Client: The site on this ArnR1-like winged helix-turn-helix protein, from a Candidatus Bathyarchaeota archaeon, mixes greasy and aromatic side chains with charged ones. How does a nanobody cover the former without stranding the latter away from water?

The target is: MTGKRSRLEICFDVLEKINRGVSRPTNIMYRCNLSWRPLQEILRFLMERDLIKEIRQNNHKCYVLTEKGRNVLSSLEKIMYTFYPPRKKEQYMSNLAPLIPMQYHHSV

The starting nanobody is: QLQLVESGGGLVQAGGSMRLSCAASGTFDIYPAGWHRQAPGKQRELVAKIFSQFIDYDDSVKGRFTISRDNTKNTVYLQMNSLKVEDTAVYYCAATAGLFSSKLYWGQGTQVTVSS

Structure prediction before any mutation:
Amino acid sequence: MTGKRSRLEICFDVLEKINRGVSRPTNIMYRCNLSWRPLQEILRFLMERDLIKEIRQNNHKCYVLTEKGRNVLSSLEKIMYTFYPPRKKEQYMSNLAPLIPMQYHHSV
Amino acid sequence: QLQLVESGGGLVQAGGSMRLSCAASGTFDIYPAGWHRQAPGKQRELVAKIFSQFIDYDDSVKGRFTISRDNTKNTVYLQMNSLKVEDTAVYYCAATAGLFSSKLYWGQGTQVTVSS
Repeated sequence: MTGKRSRLEICFDVLEKINRGVSRPTNIMYRCNLSWRPLQEILRFLMERDLIKEIRQNNHKCYVLTEKGRNVLSSLEKIMYTFYPPRKKEQYMSNLAPLIPMQYHHSV
Repeated sequence: QLQLVESGGGLVQAGGSMRLSCAASGTFDIYPAGWHRQAPGKQRELVAKIFSQFIDYDDSVKGRFTISRDNTKNTVYLQMNSLKVEDTAVYYCAATAGLFSSKLYWGQGTQVTVSS
């Protein structure tokens, strides 16, 4: 897809990079392929929701995840992992056999 | 577009080891990835998948195969130990196509042949 990433995808990308220690805004901009104004909008959005916080290191603004931010990131990662297609056999009837016997009624 | 290139396949004797690599272009590190295989006359099946702290293996390879990921090199690895003739297949690297997508991008595949 050559169109713009969704806002959620951009938020995920920013959170993930900050989680890995990309803390300075210029580095976040580069790693997330954002221009300055879109980055500032995303950072403000994430700070307003208490997902990141601004700190100072060597007289520079830096960003780190809050505990809420780490929890949100972990949840998004789990959802994305879950959407990776399962094993073919797990999609088959064998995944249902132990919990639900074949429920197709044979009332014929 | 995500491009995936597998390497490391070949011929190996049963009981041997082999490491497959999957190099990716673009933003690979933020998407789940996996290895699949297709044996002659069989359907393609998931071997292992990885994302962040989440790793899962097919039961037939648990304890013998290890998936790992180096995000700094945009590369996913499959270390295959104690290889069996049944592991003979074309091995494909795959990754999801986007957030909440179950669509996969595929590599070209690499042949692994395990001789008895």

Consultant: Initially, its three binding loops, the CDRs, gather around target Met80, Tyr81 and Tyr84 and reach the helix carrying target Leu8 and Phe12. All structures and outcomes here are computed predictions, not measurements. Numbering runs sequentially along each chain rather than by an antibody scheme, and residues are the binder's unless I assign them to the target.

Client: Does Y57D+S102F strengthen or weaken the complex?

Consultant: It is predicted to weaken it. Tyr57 has a backbone hydrogen bond to target Arg87, and Ser102 rests against target Pro85. The mutant has no reliable placement, so its contacts cannot explain the loss.

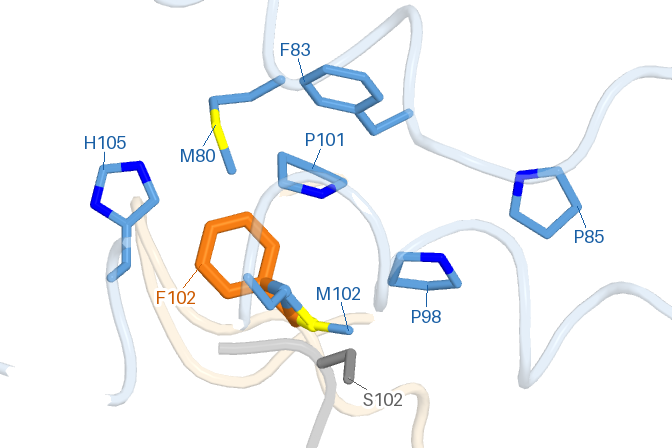
S102F near target Phe83 and Pro85, with the old side chain gray, the new one orange and target residues blue. These views use one predicted model apiece and draw its polar contacts as dashes; some don't hold up in repeat predictions, and the text doesn't count them.

Client: If I introduce F51K+S101L, does binding go down?

Consultant: Yes, predicted binding drops, and the docking becomes uncertain. Phe51 lies against target Phe12, Glu77, Met80 and Tyr81, while Ser101 only grazes target Phe83. Burying lysine's charge in that largely nonpolar patch may be the cost.

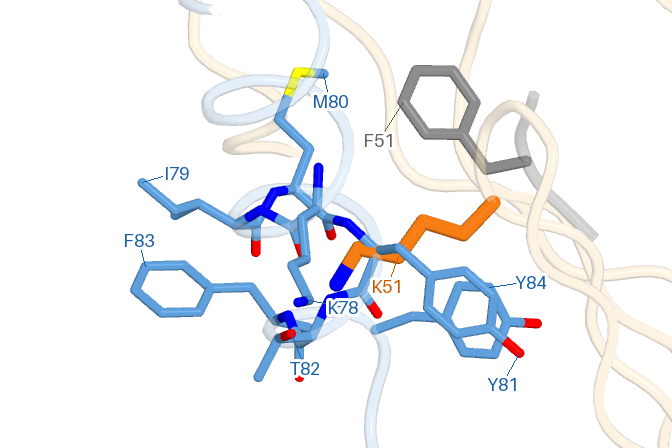
F51K overlaid on the earlier pose, near target Met80 and Tyr81.

Client: What's the effect of I30L+F100E?

Consultant: Negative, by prediction, with no dependable pose. Ile30 contacts target Phe12 and Asp13; Phe100 contacts target Leu8, Ile79 and Phe83. Glutamate probably suits that oily trio poorly, though Leu30 may contribute.

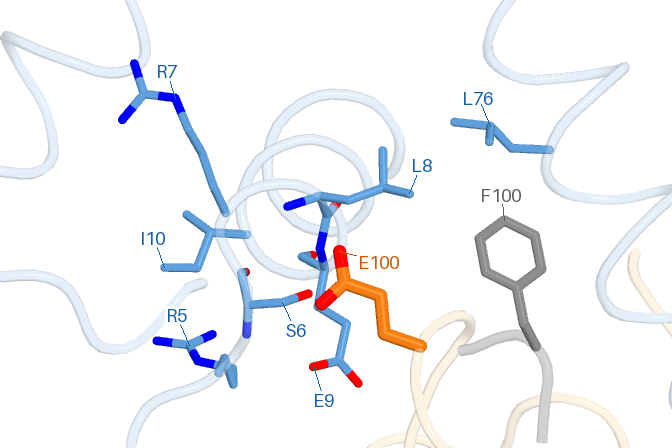
F100E overlaid on the earlier pose, near target Leu8 and Leu76.

Client: What would you anticipate from A94F+S101F?

Consultant: A predicted decline. Ala94 and Ser101 just brush target Tyr84 and Phe83, respectively. Two large rings may not fit, but without a trustworthy pose that is conjecture.

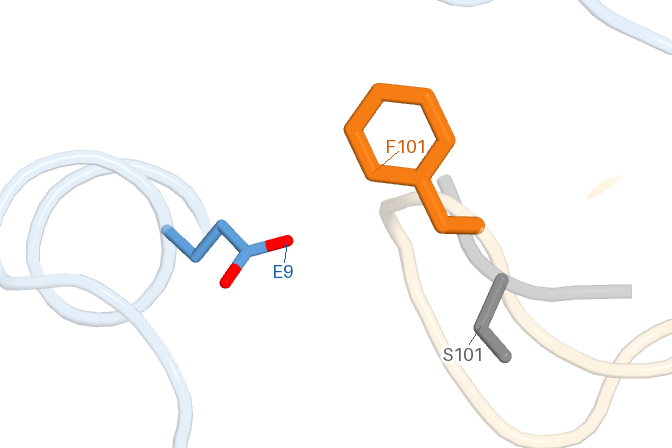
S101F, shown with target Glu9.

Client: Does F54Y+I55F strengthen or weaken the complex?

Consultant: It strengthens the modelled complex, replacing the starting design as the current lead. Tyr54 keeps the old ring's packing against target Lys78 and Tyr81, but not Glu77. Position 55 goes from skimming target Tyr81 to a backbone hydrogen bond with it. The binder shifts, adding hydrogen bonds from Lys49 to target Tyr81 and Ala94 to target Tyr84, while Ile30 loses its packing. Either mutation could be responsible.

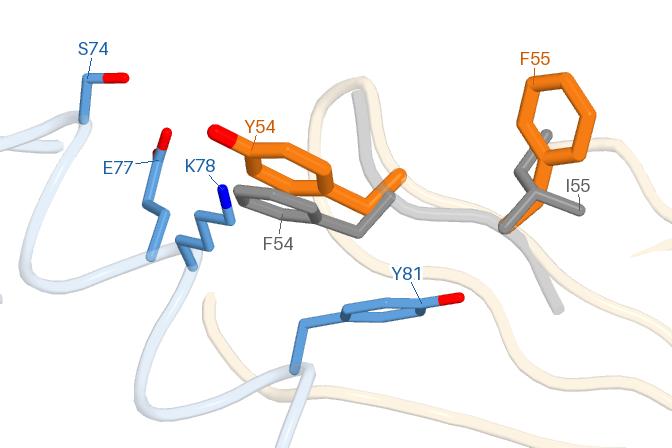
F54Y+I55F near target Lys78 and Tyr81, with the old binder overlaid on the new pose.

Client: So if I add Y31L+K49D, does binding go down?

Consultant: Yes, predicted binding drops sharply, leaving no credible pose. Tyr31 has no steady contact, but Lys49 lies along target Tyr81 and Tyr84 and hydrogen-bonds to their backbone. Short, negative aspartate probably cannot replace either interaction.

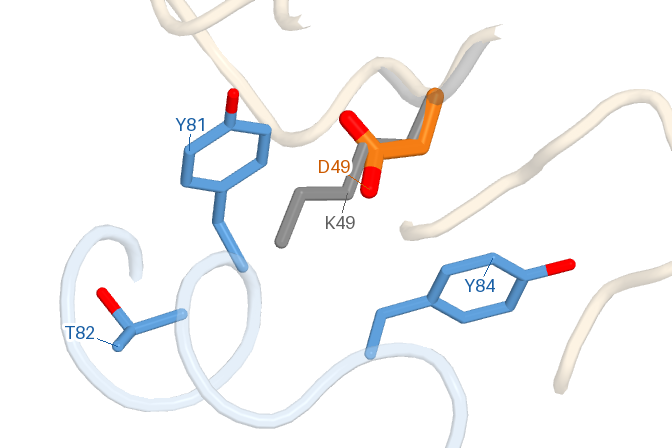
K49D overlaid on the earlier pose, near target Tyr81 and Tyr84.

Client: And the effect of Y54I+L99H?

Consultant: Negative in the prediction, with the placement unresolved. Tyr54 covers target Lys78 and Tyr81, and Leu99 nestles among target Leu8, Glu9, Phe12 and Met80. Losing a ring at one patch or adding polarity at the other could hurt.

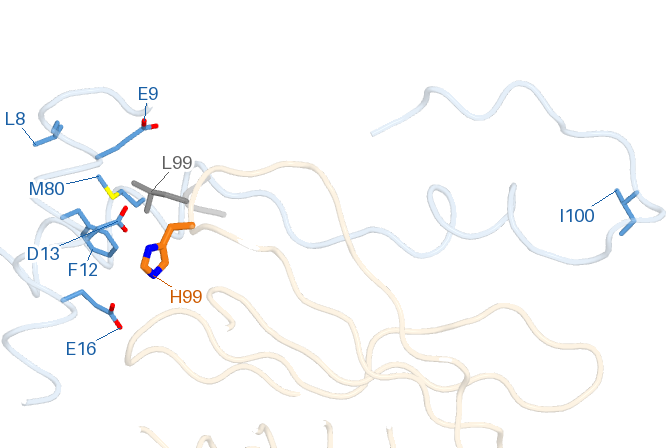
L99H near target Leu8, Glu9, Phe12 and Met80.

Client: What would you expect from G98T alone?

Consultant: A decline in computed binding. Gly98 hardly meets target Glu9, and the mutant has no clear pose. Perhaps this loop needs glycine's small size or backbone freedom.

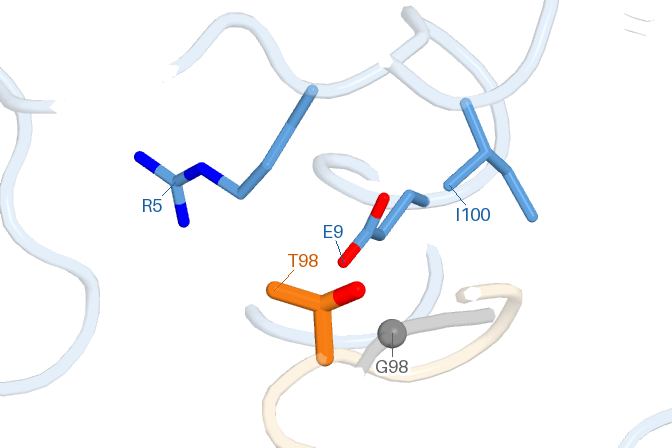
G98T overlaid on the earlier pose, near target Arg5 and Glu9.

Client: Is the complex stronger or weaker with F51L+S102T?

Consultant: Stronger, as modelled, and both mutations join the current lead. Leu51 retains phenylalanine's contacts with target Glu77, Met80 and Tyr81, so a ring seems unnecessary there. Thr102, like serine, stays peripheral. A shift returns Ile30 to target Phe12 and Asp13, which may explain the gain.

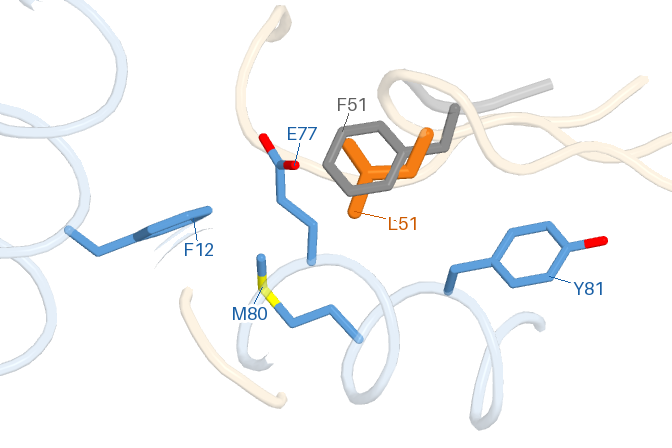
F51L among target Phe12, Glu77, Met80 and Tyr81.

Client: Does binding go down with Y31H+A33V?

Consultant: Yes, it is predicted to drop. In the current lead, Tyr31 hydrogen-bonds to target Glu9; the shorter histidine makes no lasting contact. Val33, like alanine, scarcely reaches target Tyr84. The lost bond is a plausible cause, although the shifted pose brings Phe100 against target Leu8.

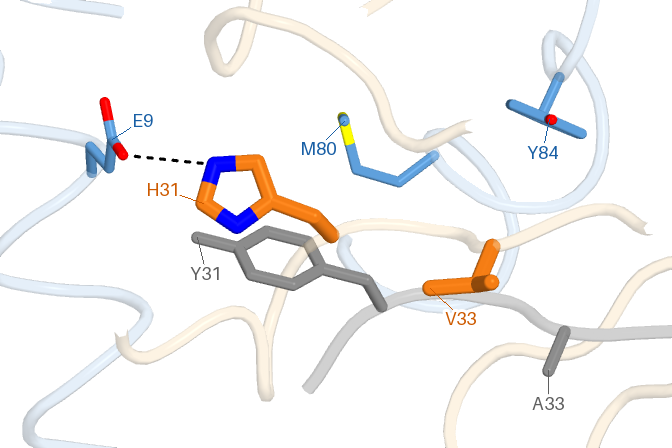
Y31H+A33V with target Glu9, Met80 and Tyr84.

Client: What does Y54R+L104M do?

Consultant: Negative, says the prediction. Arg54 keeps tyrosine's hydrogen bond to target Ser74 and packing against target Lys78 and Tyr81, and forms a salt bridge with target Glu77. Met104 adds target Pro85 to leucine's contacts. These apparent gains don't explain the decline.

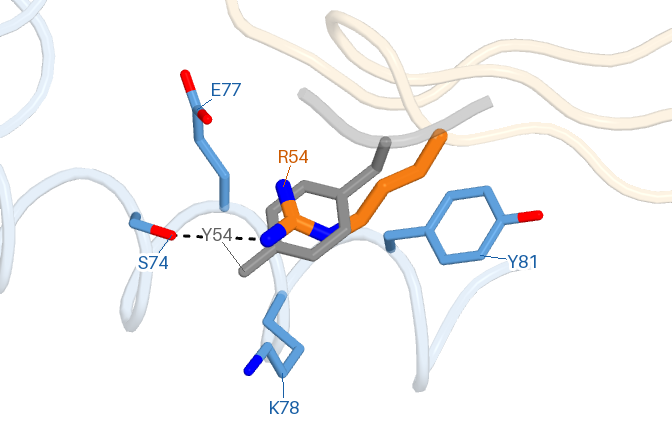
Y54R beside target Ser74, Glu77, Lys78 and Tyr81.

Client: What would you anticipate from Q53N+D56V?

Consultant: A large predicted decline, with no reliable docking. Gln53 lightly touches target Ser74 and Glu77, and Asp56 has a backbone hydrogen bond to target Tyr81. Branched, nonpolar valine might disturb that stretch of CDR2, but the two effects are inseparable.

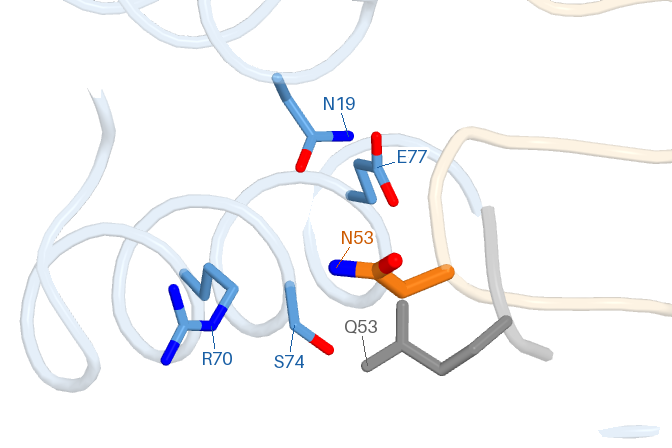
Q53N near target Ser74 and Glu77.

Client: Does T96I strengthen or weaken the complex?

Consultant: It is predicted to strengthen it, and enters the current lead. Threonine contacts target Tyr84 and Pro86; isoleucine lies against target Phe83 and Tyr84. Replacing a hydroxyl with hydrocarbon plausibly suits those rings. The binder also shifts, bringing Pro32 against target Tyr81 and Leu46 against target Arg87, while Lys49 loses hydrogen bonds to the target backbone.

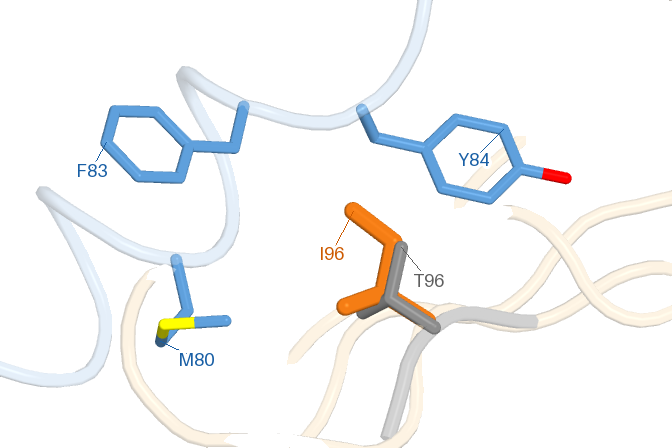
T96I near target Met80, Phe83 and Tyr84, with the old binder overlaid on the new pose.

Client: If I introduce G26P+P32G, does binding go down?

Consultant: Yes, modelled binding falls steeply. Position 26 has no steady contact either way. Pro32 fits against target Met80, Tyr81 and Tyr84, whereas glycine only grazes the last, and neighbouring CDR1 contacts rearrange. Losing proline's packing and rigidity is the likelier cause, though Pro26 could also distort the loop.

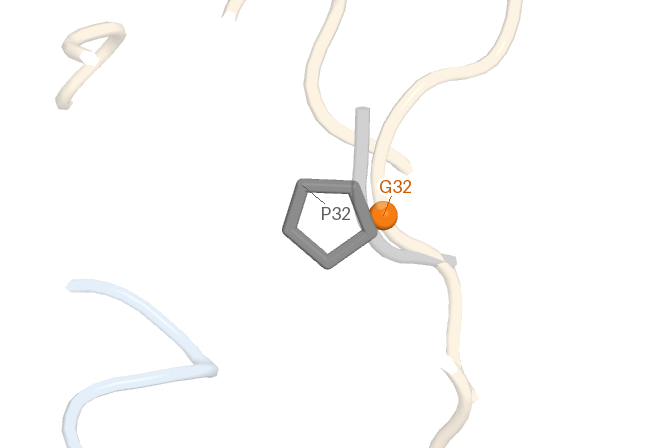
P32G with the old binder overlaid on the new pose and no target residue close enough to draw.

Client: What's the effect of S101G+L104N?

Consultant: Strongly negative, by prediction, and no convincing pose emerges. Ser101 makes only glancing contacts, while Leu104 covers target Tyr84 and Pro85. Polar asparagine may cover those rings poorly, and glycine may loosen CDR3.

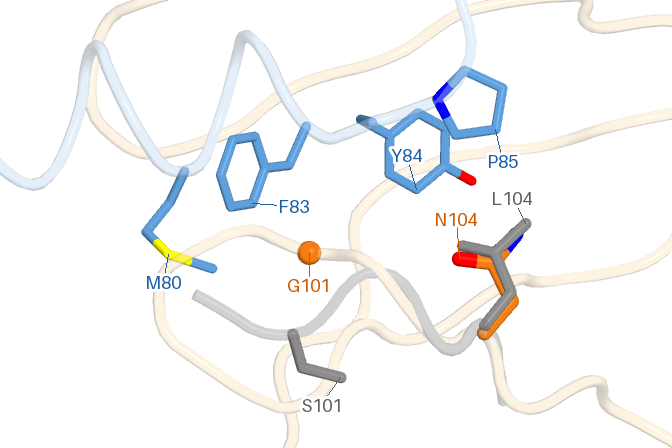
S101G+L104N overlaid on the earlier pose, near target Phe83, Tyr84 and Pro85.

Client: What would you expect from T27N+L99Y?

Consultant: A decline in predicted binding. Position 27 stays marginal. Tyr99 gains hydrogen bonds to target Asp13 but gives up leucine's contact with target Leu8. Meanwhile Asp29, Ile30 and Tyr31 lose interactions with target Lys17, Phe12 and Glu9, respectively, suggesting that the larger ring disturbs CDR1.

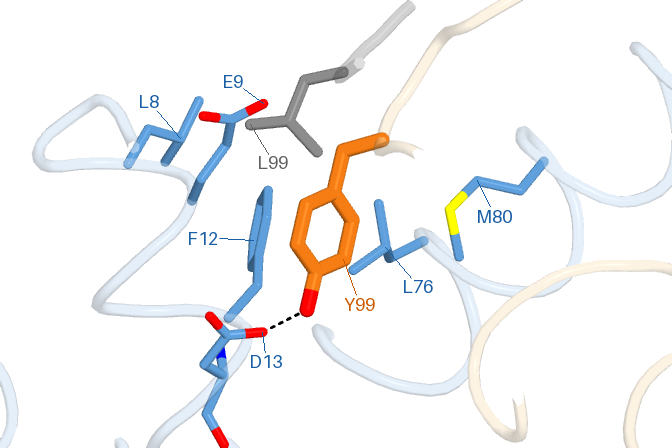
L99Y among target Leu8, Glu9, Phe12 and Asp13.

Client: Does T27N+Y54F strengthen or weaken the complex?

Consultant: It strengthens the predicted complex and becomes the current lead. Asn27 hydrogen-bonds to target Asp13, which threonine only brushes, and framework Asn71 gains a hydrogen bond to target Glu16. Phe54 keeps tyrosine's packing against target Glu77, Lys78 and Tyr81, so the hydroxyl looks dispensable. Neither mutation earns sole credit.

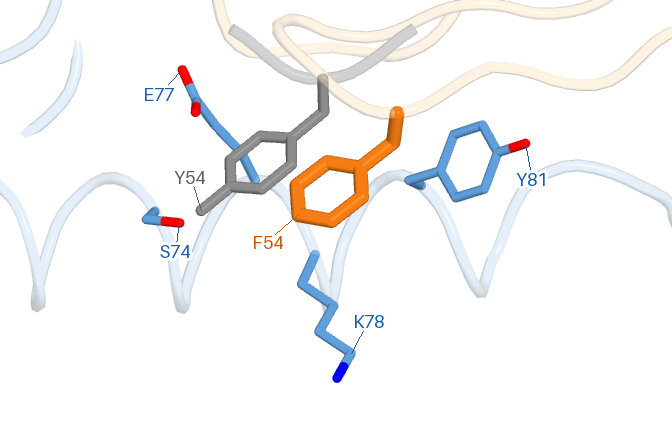
Y54F beside target Ser74, Glu77, Lys78 and Tyr81.

Client: If I add G26L, does binding go down?

Consultant: No, predicted binding holds about steady, and the current lead keeps glycine. Neither residue makes a steady contact. Charge pairings change elsewhere, including a salt bridge from Asp59 to target Lys89, without evident net benefit.

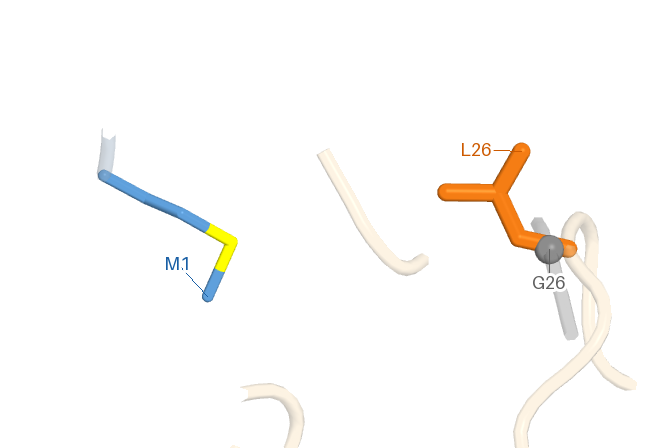
G26L, shown with target Met1.

Client: Which design comes out best?

Consultant: The one carrying T27N+F51L+I55F+T96I+S102T, with position 54 back to phenylalanine. It is predicted to bind far better than the start, with a confidently modelled interface.

Its sequence is: QLQLVESGGGLVQAGGSMRLSCAASGNFDIYPAGWHRQAPGKQRELVAKILSQFFDYDDSVKGRFTISRDNTKNTVYLQMNSLKVEDTAVYYCAAIAGLFSTKLYWGQGTQVTVSS

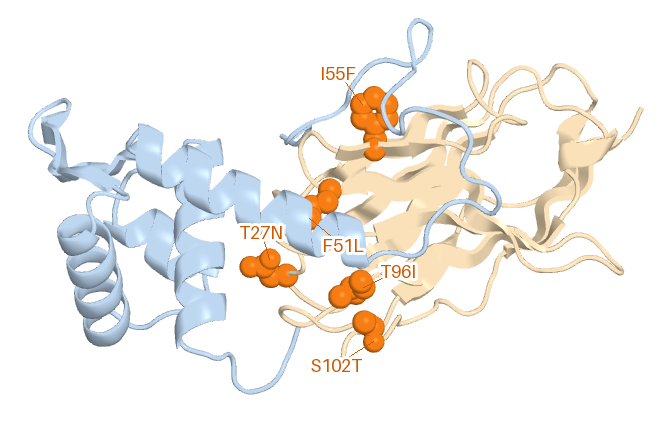
The final complex, with the target pale blue, the binder pale orange and side chains that differ from the start as orange spheres.

Client: So what does this target want from a binder?

Consultant: The predictions favor nonpolar cover over target Met80, Tyr81, Phe83 and Tyr84: proline at binder position 32, aliphatic side chains at 51, 96 and 104, an aromatic ring at 54, and Lys49's long chain. Leu99 and Phe100 extend that cover toward target Leu8 and Leu76. Among the gains, only Ile96 is isolated by a single mutation.

Around this core, they favor backbone hydrogen bonds from Phe55 and Asp56 to target Tyr81, hydrogen-bond donors at 27 and 31 facing target Asp13 and Glu9, and acidic Asp29 facing target Lys17 and Arg20.

They disfavor replacing Gly98 with threonine. Paired mutations also caution against charge at 51, 54 or 100, aspartate at 49, valine at 56, glycine at 32, polar rings at 99 and asparagine at 104. An extra salt bridge or hydrogen bond does not guarantee better predicted binding, so preserve the hydrophobic fit first.